A nanobody against formylmethanofuran dehydrogenase

The starting design was a 122-residue nanobody that sat against loops and short helices of its target, using all three CDRs and part of its framework. That target was formylmethanofuran dehydrogenase from Candidatus Methanollivieraceae, or possibly one domain of it. All structures and binding outcomes here were computed, and none came from an assay.

The target sequence: MTFDLTIVTYEDRDIFREEDIFSESYIERAAVIELDEEEMKRYGVSEGENILLHNDDGEVVVKVKRSEEEGGGIGYMPRSPWSSILLSEETKGGILGYKHIKVNAKKTNAPVTDLKVLFK

The starting nanobody: QVQLVESGGGLVQAGGSLRLSCAASGRTSGIKAIGWFRQAPGKERDIVAAIFLPDGIIYYADSVKGRFTISRDNAKNTVYLQMNSLKPEDTAVYYCNAGINPHLEAGVINSWGQGTQVTVSS

Co-folded model of the target and the binder:
Amino acid sequence: MTFDLTIVTYEDRDIFREEDIFSESYIERAAVIELDEEEMKRYGVSEGENILLHNDDGEVVVKVKRSEEEGGGIGYMPRSPWSSILLSEETKGGILGYKHIKVNAKKTNAPVTDLKVLFK
Amino acid sequence: QVQLVESGGGLVQAGGSLRLSCAASGRTSGIKAIGWFRQAPGKERDIVAAIFLPDGIIYYADSVKGRFTISRDNAKNTVYLQMNSLKPEDTAVYYCNAGINPHLEAGVINSWGQGTQVTVSS
């Protein structure tokens, strides 16, 4: 099942300041998308499952976490290398670049995207 | 086809500074990150620093934190590595490489360049 989301990114002090972006601890905290319970039920996804996010600028697999924020068709992601993959190079330079990232999403059995694969 | 060319290496005394450049030419759309790597003789190539585009998320290896700074000049399609307080342990061939999403850029070749030698003498 494929569904549309608008991603709003936010800065999490611990995630933004973490310097070992390849550690399992960092990946577990940063490679996530937060959906409220209503969205999860609507799309048949559960906390802990992986979803593929895709748009014209990139694609990335992240893990679903429950959000305390309500928002139809909205997903929240911390600013991280994973959310950055979905941004175009033409949106660089700040707040406007994260405003609303439109994606298609679907549940997947693929693992969370390994950042080292980008360099190979 | 993107071409990455490293430059700026050289011989410097301990405590000195160098600035490395990674100049990109050719097709640069689709690059999601630029990483600096280094390889000393007999050792594996290790990541030193990376910048994730477009929003500028930066990574540094523990061994260089506080001494090295990665930066980008968008007008020149160039990424820099400013290396301060250099130590003999920093001696290596330094490489830059582009991080590319393979699902969207199947025709883009991401290959390692010749690198630039950095030698730090005591």
């Amino acid at each position: 099942m494929t569904f549309d989301l608008t991603i709003v990114t936010y800065e999490d002090r611990d995630i933004f300041r973490e310097e070992d972006i390849f550690s399992e601890s960092y990946i577990e905290r940063a490679a996530v998308i937060e959906l409220d319970e209503e969205e999860m039920k609507r799309y048949g996804v559960s906390e802990g499952e992986n979803i593929l996010l895709h748009n014209d600028d990139g694609e990335v697999v992240v893990k679903v976490k429950r959000s305390e924020e309500e928002g139809g068709g909205i997903g929240y992601m911390p600013r991280s290398p994973w959310s950055s993959i979905l941004l175009s190079e033409e949106t660089k330079g700040g707040i406007l670049g994260y405003k609303h990232i439109k994606v298609n999403a679907k549940k997947t059995n693929a693992p969370v995207t390994d950042l080292k694969v980008l360099f190979k | 086809q993107v071409q990455l060319v490293e430059s700026g290496g050289g011989l410097v005394q301990a405590g000195g500074s160098l600035r490395l450049s990674c100049a990109a030419s050719g097709r640069t759309s689709g690059i999601k990150a630029i990483g600096w790597f280094r390889q000393a003789p007999g050792k594996e190539r290790d990541i030193v620093a990376a910048i994730f585009l477009p929003d500028g998320i930066i990574y540094y290896a523990d061994s260089v934190k506080g001494r090295f700074t990665i930066s980008r000049d968008n007008a020149k399609n160039t990424v820099y590595l400013q290396m301060n307080s250099l130590k003999p342990e920093d001696t290596a061939v330094y490489y830059c490489n582009a991080g590319i999403n393979p699902h969207l850029e199947a025709g883009v070749i991401n290959s390692w360049g010749q690198g630039t030698q950095v030698t730090v003498s005591s």

Numbering runs sequentially along each chain, without an antibody scheme, and every mutation was in the binder. Binder K32 hydrogen-bonded to the target backbone at D57, I85 and L87. Binder A33 and F37 lay against target F119, while F52 and I57 in CDR2 met target P81. Salt bridges joined binder D55 to target R79 and binder K65 to target E19. Each trial began from the best design so far, which I will call the working design.

1. We began with A to I at position 33, F to L at position 52 and Y to K at position 59. The alanine had touched target F119, the phenylalanine I21, P81 and L115, and the tyrosine D20, I21 and F22. Predicted affinity was lower than at the start. I33 kept target F119, L52 met target P81 and S84, and K59 left target D20 and F22 to bond with the backbone of I15 and F16. Removing both aromatic rings probably cost useful packing.

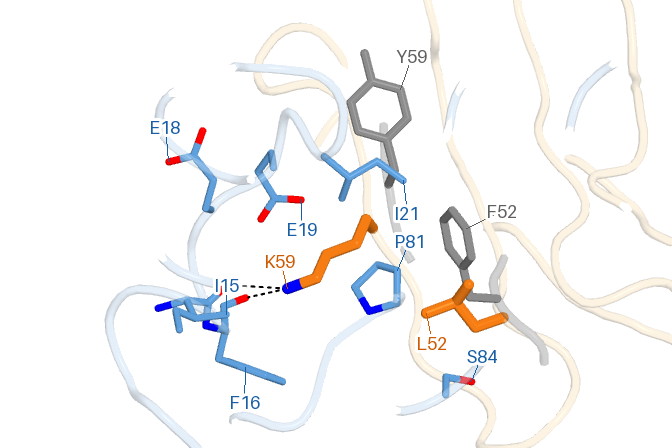
Y to K at position 59 and F to L at position 52 near target I15, F16, I21 and P81, with old side chains gray, new ones orange and target residues blue. The close-ups each come from a single predicted structure, whose polar contacts are dashed; some don't hold up in repeat predictions, and the text doesn't count them.

2. Next came G to D at position 56 and H to S at position 103. The glycine had no lasting contact, and the histidine had hydrogen-bonded to target E59. With these in place, predicted binding was stronger, and this became the working design. S103 still touched target E59, binder D56 found no steady partner, and binder R72 gained a salt bridge to target E89. These contacts did not clearly explain the gain.

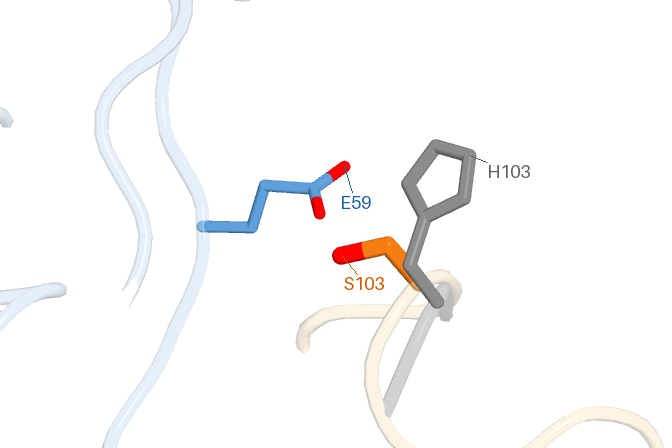
H to S at position 103, beside target E59.

3. This trial combined P to K at position 54, G to L at position 99 and N to F at position 101. The proline had met target L87, S88, E89 and K92, the glycine had grazed L118 and F119, and the asparagine had bonded to the E59 backbone. The computed outcome was an improvement, and all three were carried forward. The pose shifted, leaving K54 on target L87, L99 on target L118 and F101 along target D56 through E59. Added nonpolar surface in CDR3 plausibly helped, though no mutation was isolated.

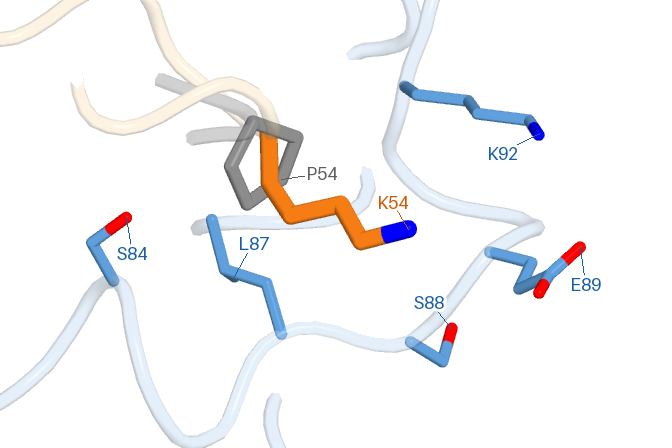
P to K at position 54, with target L87, S88, E89 and K92.

4. Here the mutations were K to R at position 54, D to A at position 56 and I to T at position 109. The lysine had rested on target L87, the aspartate had skimmed R79, and the isoleucine had no stable partner. When they were introduced, modelled binding weakened, so they were dropped. R54 bonded to the target L87 backbone and reached S88 and E89, while binder F101 lost target D56. The cause was unclear, but extra contact at one position evidently did not ensure a gain.

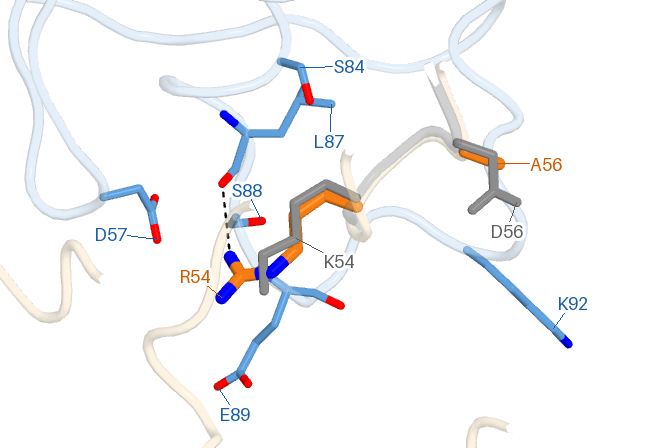
K to R at position 54 and D to A at position 56, with target L87, S88 and E89.

5. Then came K to A at position 54 and V to G at position 108, where the old residues had touched target L87 and L118 respectively. This variant was predicted to bind less tightly than the working design and was set aside. A54 still reached target L87, but G108 held no contact and binder F101 lost target D56 and E59. Removing the valine may have loosened CDR3.

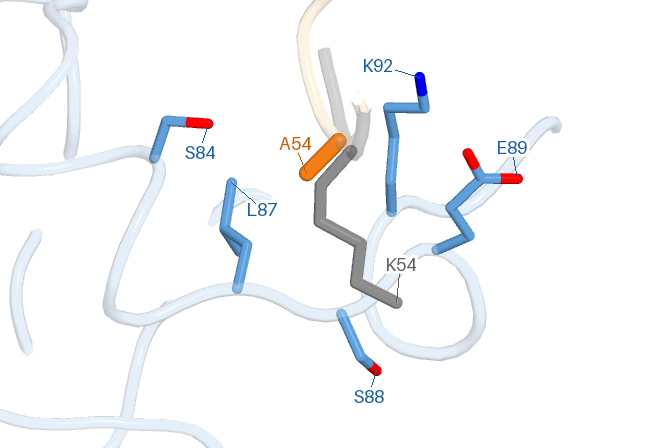
K to A at position 54, near target S84, L87 and E89.

6. I to W at position 57 was paired with L to F at position 99. The isoleucine had lain along target R79, S80 and P81, and the leucine against L118. Predicted affinity was far lower, and the working design stood. Both rings kept those partners, and W57 added target I21, but binder A33 lost target F119 and binder Y59 lost target D20. The extra bulk may have displaced neighbouring residues.

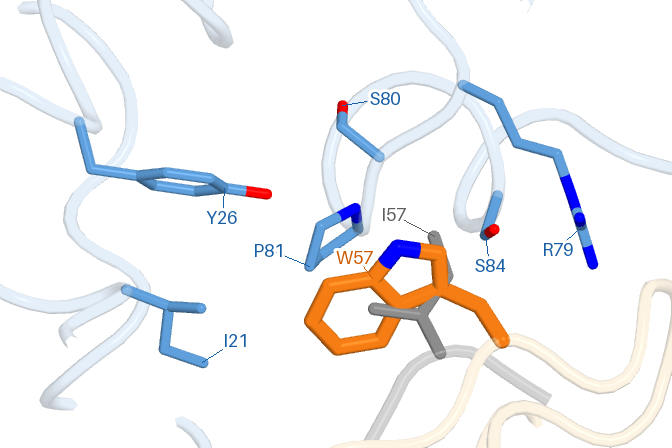
I to W at position 57, among target I21, R79, S80 and P81.

7. The next pair was A to L at position 33 and F to Y at position 101. The alanine had touched target F119, and the phenylalanine D56 through E59. With both in place, computed binding was much weaker, and neither was kept. L33 met target F119, but binder F52 and N110 lost it, suggesting crowding. Y101 retained only target D57 and G58, so either mutation could have contributed.

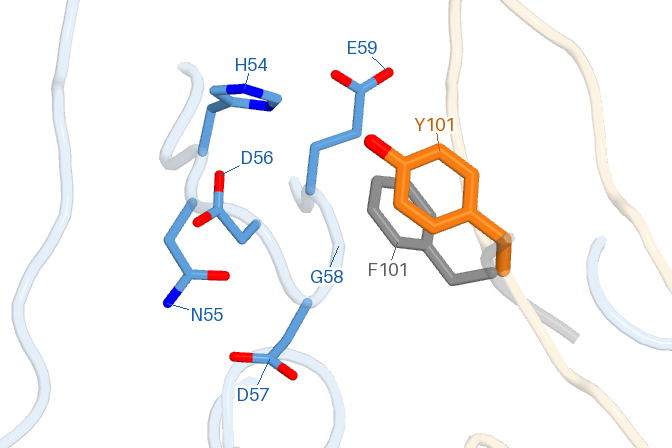
F to Y at position 101, beside target D56 through E59.

8. This trial brought D to T at position 55, Y to L at position 59 and N to H at position 110. The aspartate had engaged target R79, S84 and L87, the tyrosine D20 through F22, and the asparagine L118 through K120. The predicted outcome was a steep decline, and the set was discarded. T55 kept the hydrogen bond to target S84 without the salt bridge to R79, L59 lost target D20, and H110 added a bond to the target K120 backbone. The missing charge pair was one likely contributor.

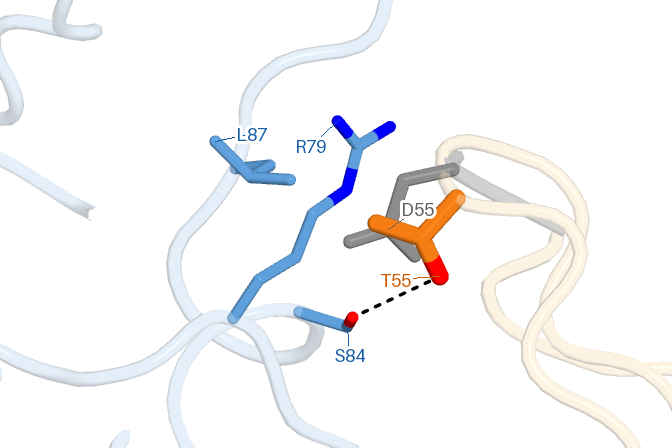
D to T at position 55, with target R79, S84 and L87.

9. We then had K to R at position 54, Y to W at position 59 and F to I at position 101. Their predecessors had touched target L87, D20 through F22, and D56 through E59 respectively. Introducing them weakened predicted binding, so the working design stayed. R54 formed a salt bridge with target E89, W59 lost target D20, and I101 met only target I85. The lost packing may have outweighed the new charge pair.

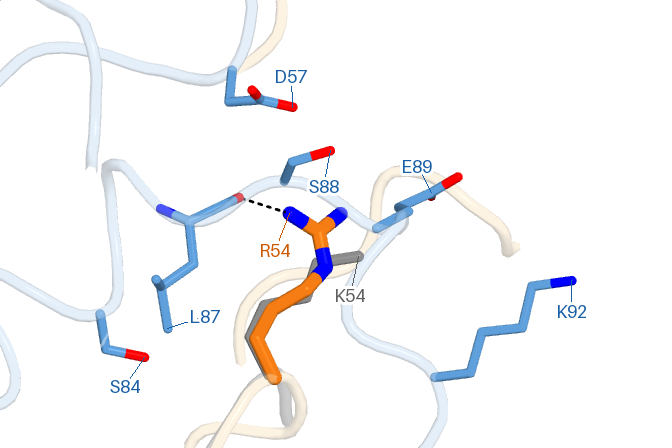
K to R at position 54, near target L87, S88 and E89.

10. S to G at position 29 came with N to D at position 97. The serine had only brushed target E89, and the asparagine F119. The variant was expected to bind far less tightly and was dropped. Both new residues remained marginal contacts, but binder N110 lost its bond to target L118 and its contact with F119. A negative charge beside this nonpolar patch may have been costly, although the glycine could also have loosened CDR1.

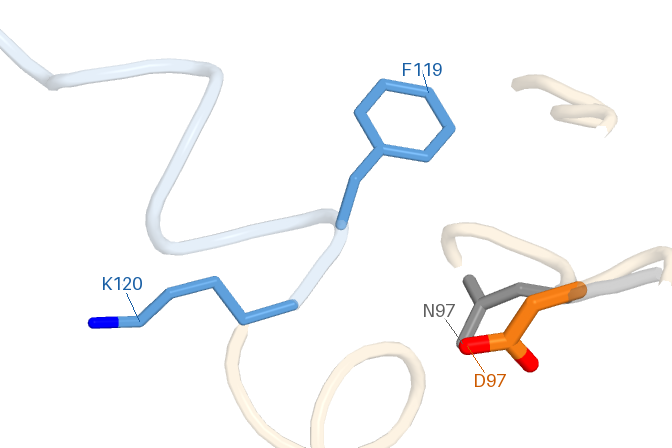
N to D at position 97, with target F119 and K120.

11. Next were N to T at position 97 and F to Y at position 101. The asparagine had grazed target F119, and the phenylalanine had spanned D56 through E59. Computed affinity was far lower, leaving the working design unchanged. T97 settled against target F119, while Y101 again held only target D57 and G58. The repeat suggested that the hydroxyl fitted poorly here, though tyrosine was never tried alone.

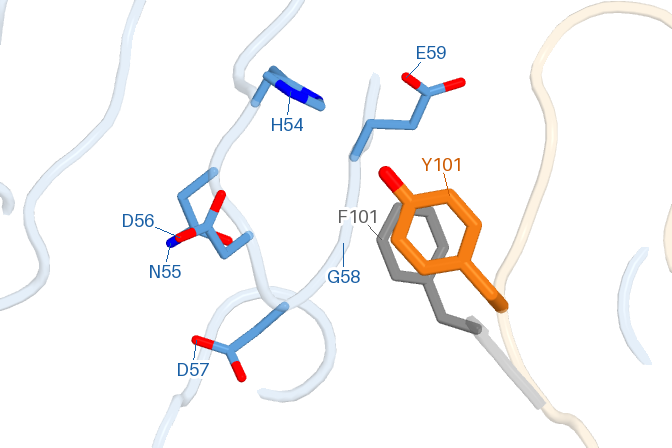
F to Y at position 101, along target H54 through E59.

12. This set held S to G at position 29, I to P at position 57 and G to L at position 107. The isoleucine had covered target R79 through P81, while the serine and glycine had skimmed E89 and E59. With these in place, modelled binding was much weaker, and none was retained. G29 and L107 had no steady partners, P57 kept only target P81, and binder D55 lost its bond to target S84. Proline, which restricts the backbone, may have distorted CDR2.

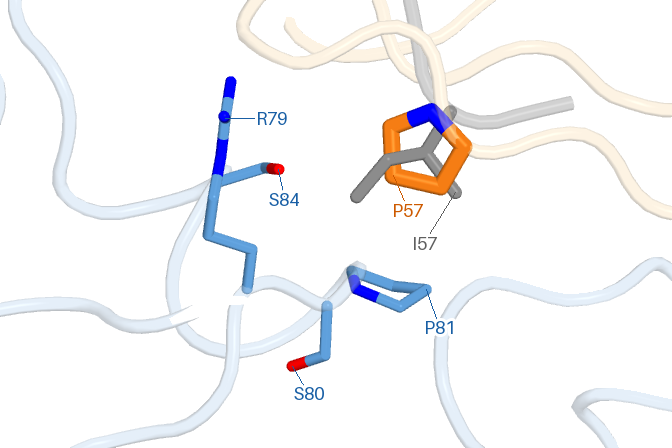
I to P at position 57, with target R79, S80, P81 and S84.

13. I to W at position 57 returned, now with N to D at position 110. The isoleucine had touched target R79 through P81, and the asparagine had bonded to the L118 backbone and met F119 and K120. The predicted result was a large decline, and both were dropped. W57 added target F16, but D110 lost steady contact altogether. An aspartate side chain cannot donate a hydrogen bond as asparagine does, which may explain that loss, though the tryptophan also remained suspect.

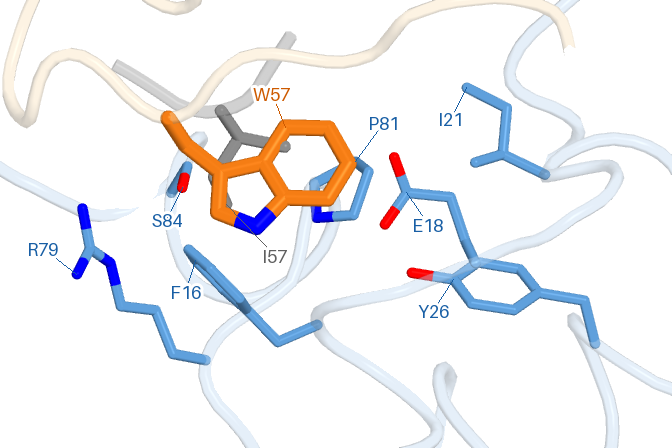
I to W at position 57, near target F16, R79 and P81.

14. Then came F to W at position 101 and I to S at position 109. The phenylalanine had lain along target D56 through E59, and the isoleucine had no regular partner. Their introduction left predicted binding essentially unchanged, so the working design stayed. W101 covered target G58, E59 and I85, S109 remained free, and binder L104 gained a backbone bond with target D56. The new contacts apparently balanced those given up.

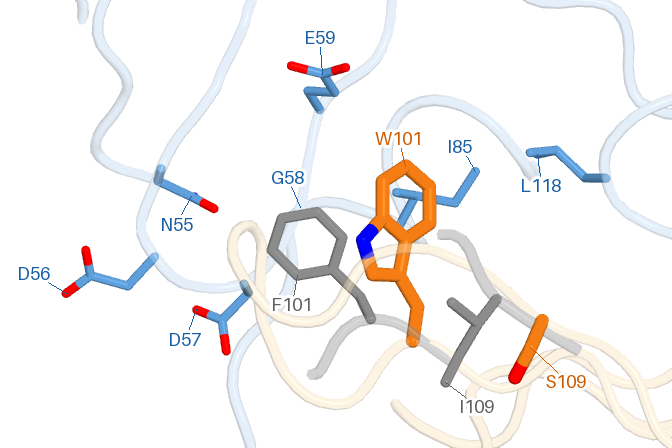
F to W at position 101 and I to S at position 109, with target G58, E59 and I85.

15. L to Y at position 104 was joined by N to I at position 110. The leucine had touched target H54, and the asparagine L118 through K120. This variant was predicted to bind less tightly and was not kept. Y104 stayed on target H54, while I110 met target L118 and F119 without the hydrogen bond or the K120 contact. Nonpolar contact alone seemed a poor substitute for the amide.

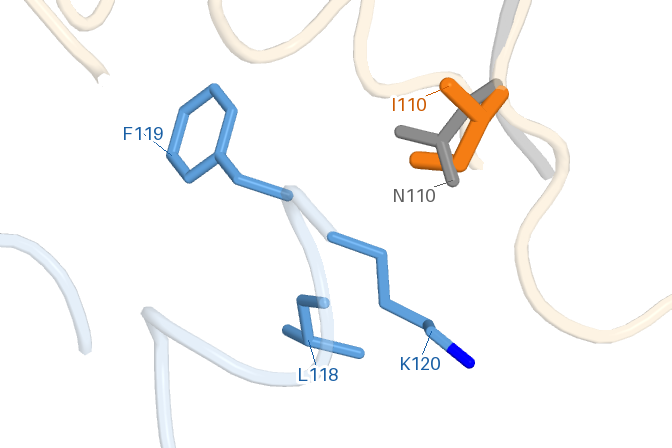
N to I at position 110, beside target L118, F119 and K120.

16. This trial paired L to P at position 104 with V to F at position 108. The leucine had rested on target H54, and the valine on L118. Predicted affinity was higher, and both were adopted. P104 met target D56, F108 spanned target E59, I85 and L118, and binder L99 gained target F119. The ring probably filled space beyond the reach of valine, and proline may have steadied the loop, but their effects were not separated.

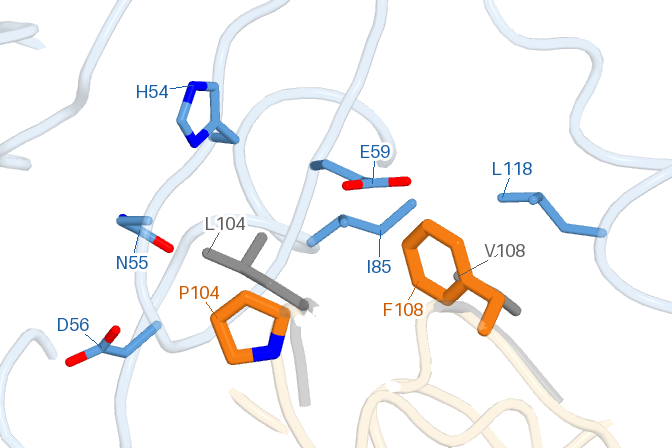
V to F at position 108 and L to P at position 104, with target D56, E59, I85 and L118.

The best design carried the mutations of trials 2, 3 and 16. It was predicted to bind far better than the start, with a confidently modelled interface.

Its sequence: QVQLVESGGGLVQAGGSLRLSCAASGRTSGIKAIGWFRQAPGKERDIVAAIFLKDDIIYYADSVKGRFTISRDNAKNTVYLQMNSLKPEDTAVYYCNALIFPSPEAGFINSWGQGTQVTVSS

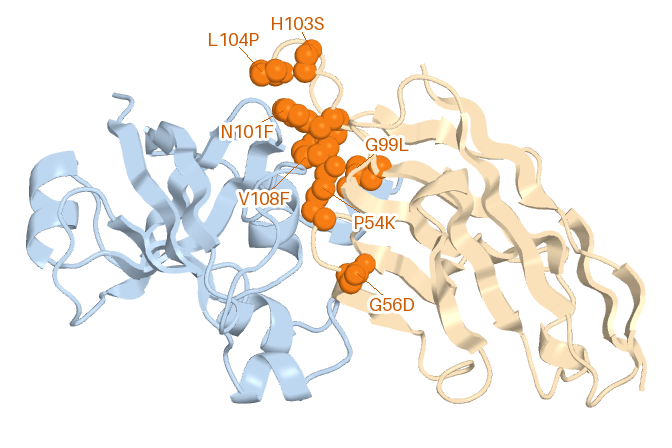
The whole final complex, with the target pale blue, the binder pale orange and side chains that differ from the start as orange spheres.

So what did this target want from a binder? The predictions favored nonpolar cover over target I85, L118 and F119, supplied by binder F37, F52, L99 and F108 alongside a small A33. They favored an aromatic ring at position 101 against target D56 through E59, with phenylalanine retained and tryptophan apparently tolerated, and the best design placed P104 nearby. They also favored keeping binder I57 on target P81 and binder Y59 across target D20 through F22.

Among polar contacts, the favored design kept binder K32 and N110 bonded to the target backbone, an acidic D55 paired with target R79 and K99, and basic K54 and K65 paired with target E89 and E19.

Because mutations always came in groups, the warnings are inferences. The predictions argued against extra bulk at position 33, tryptophan or proline at 57, tyrosine at 101 and glycine at 108, and against replacing binder K54, D55, Y59, N97 or N110.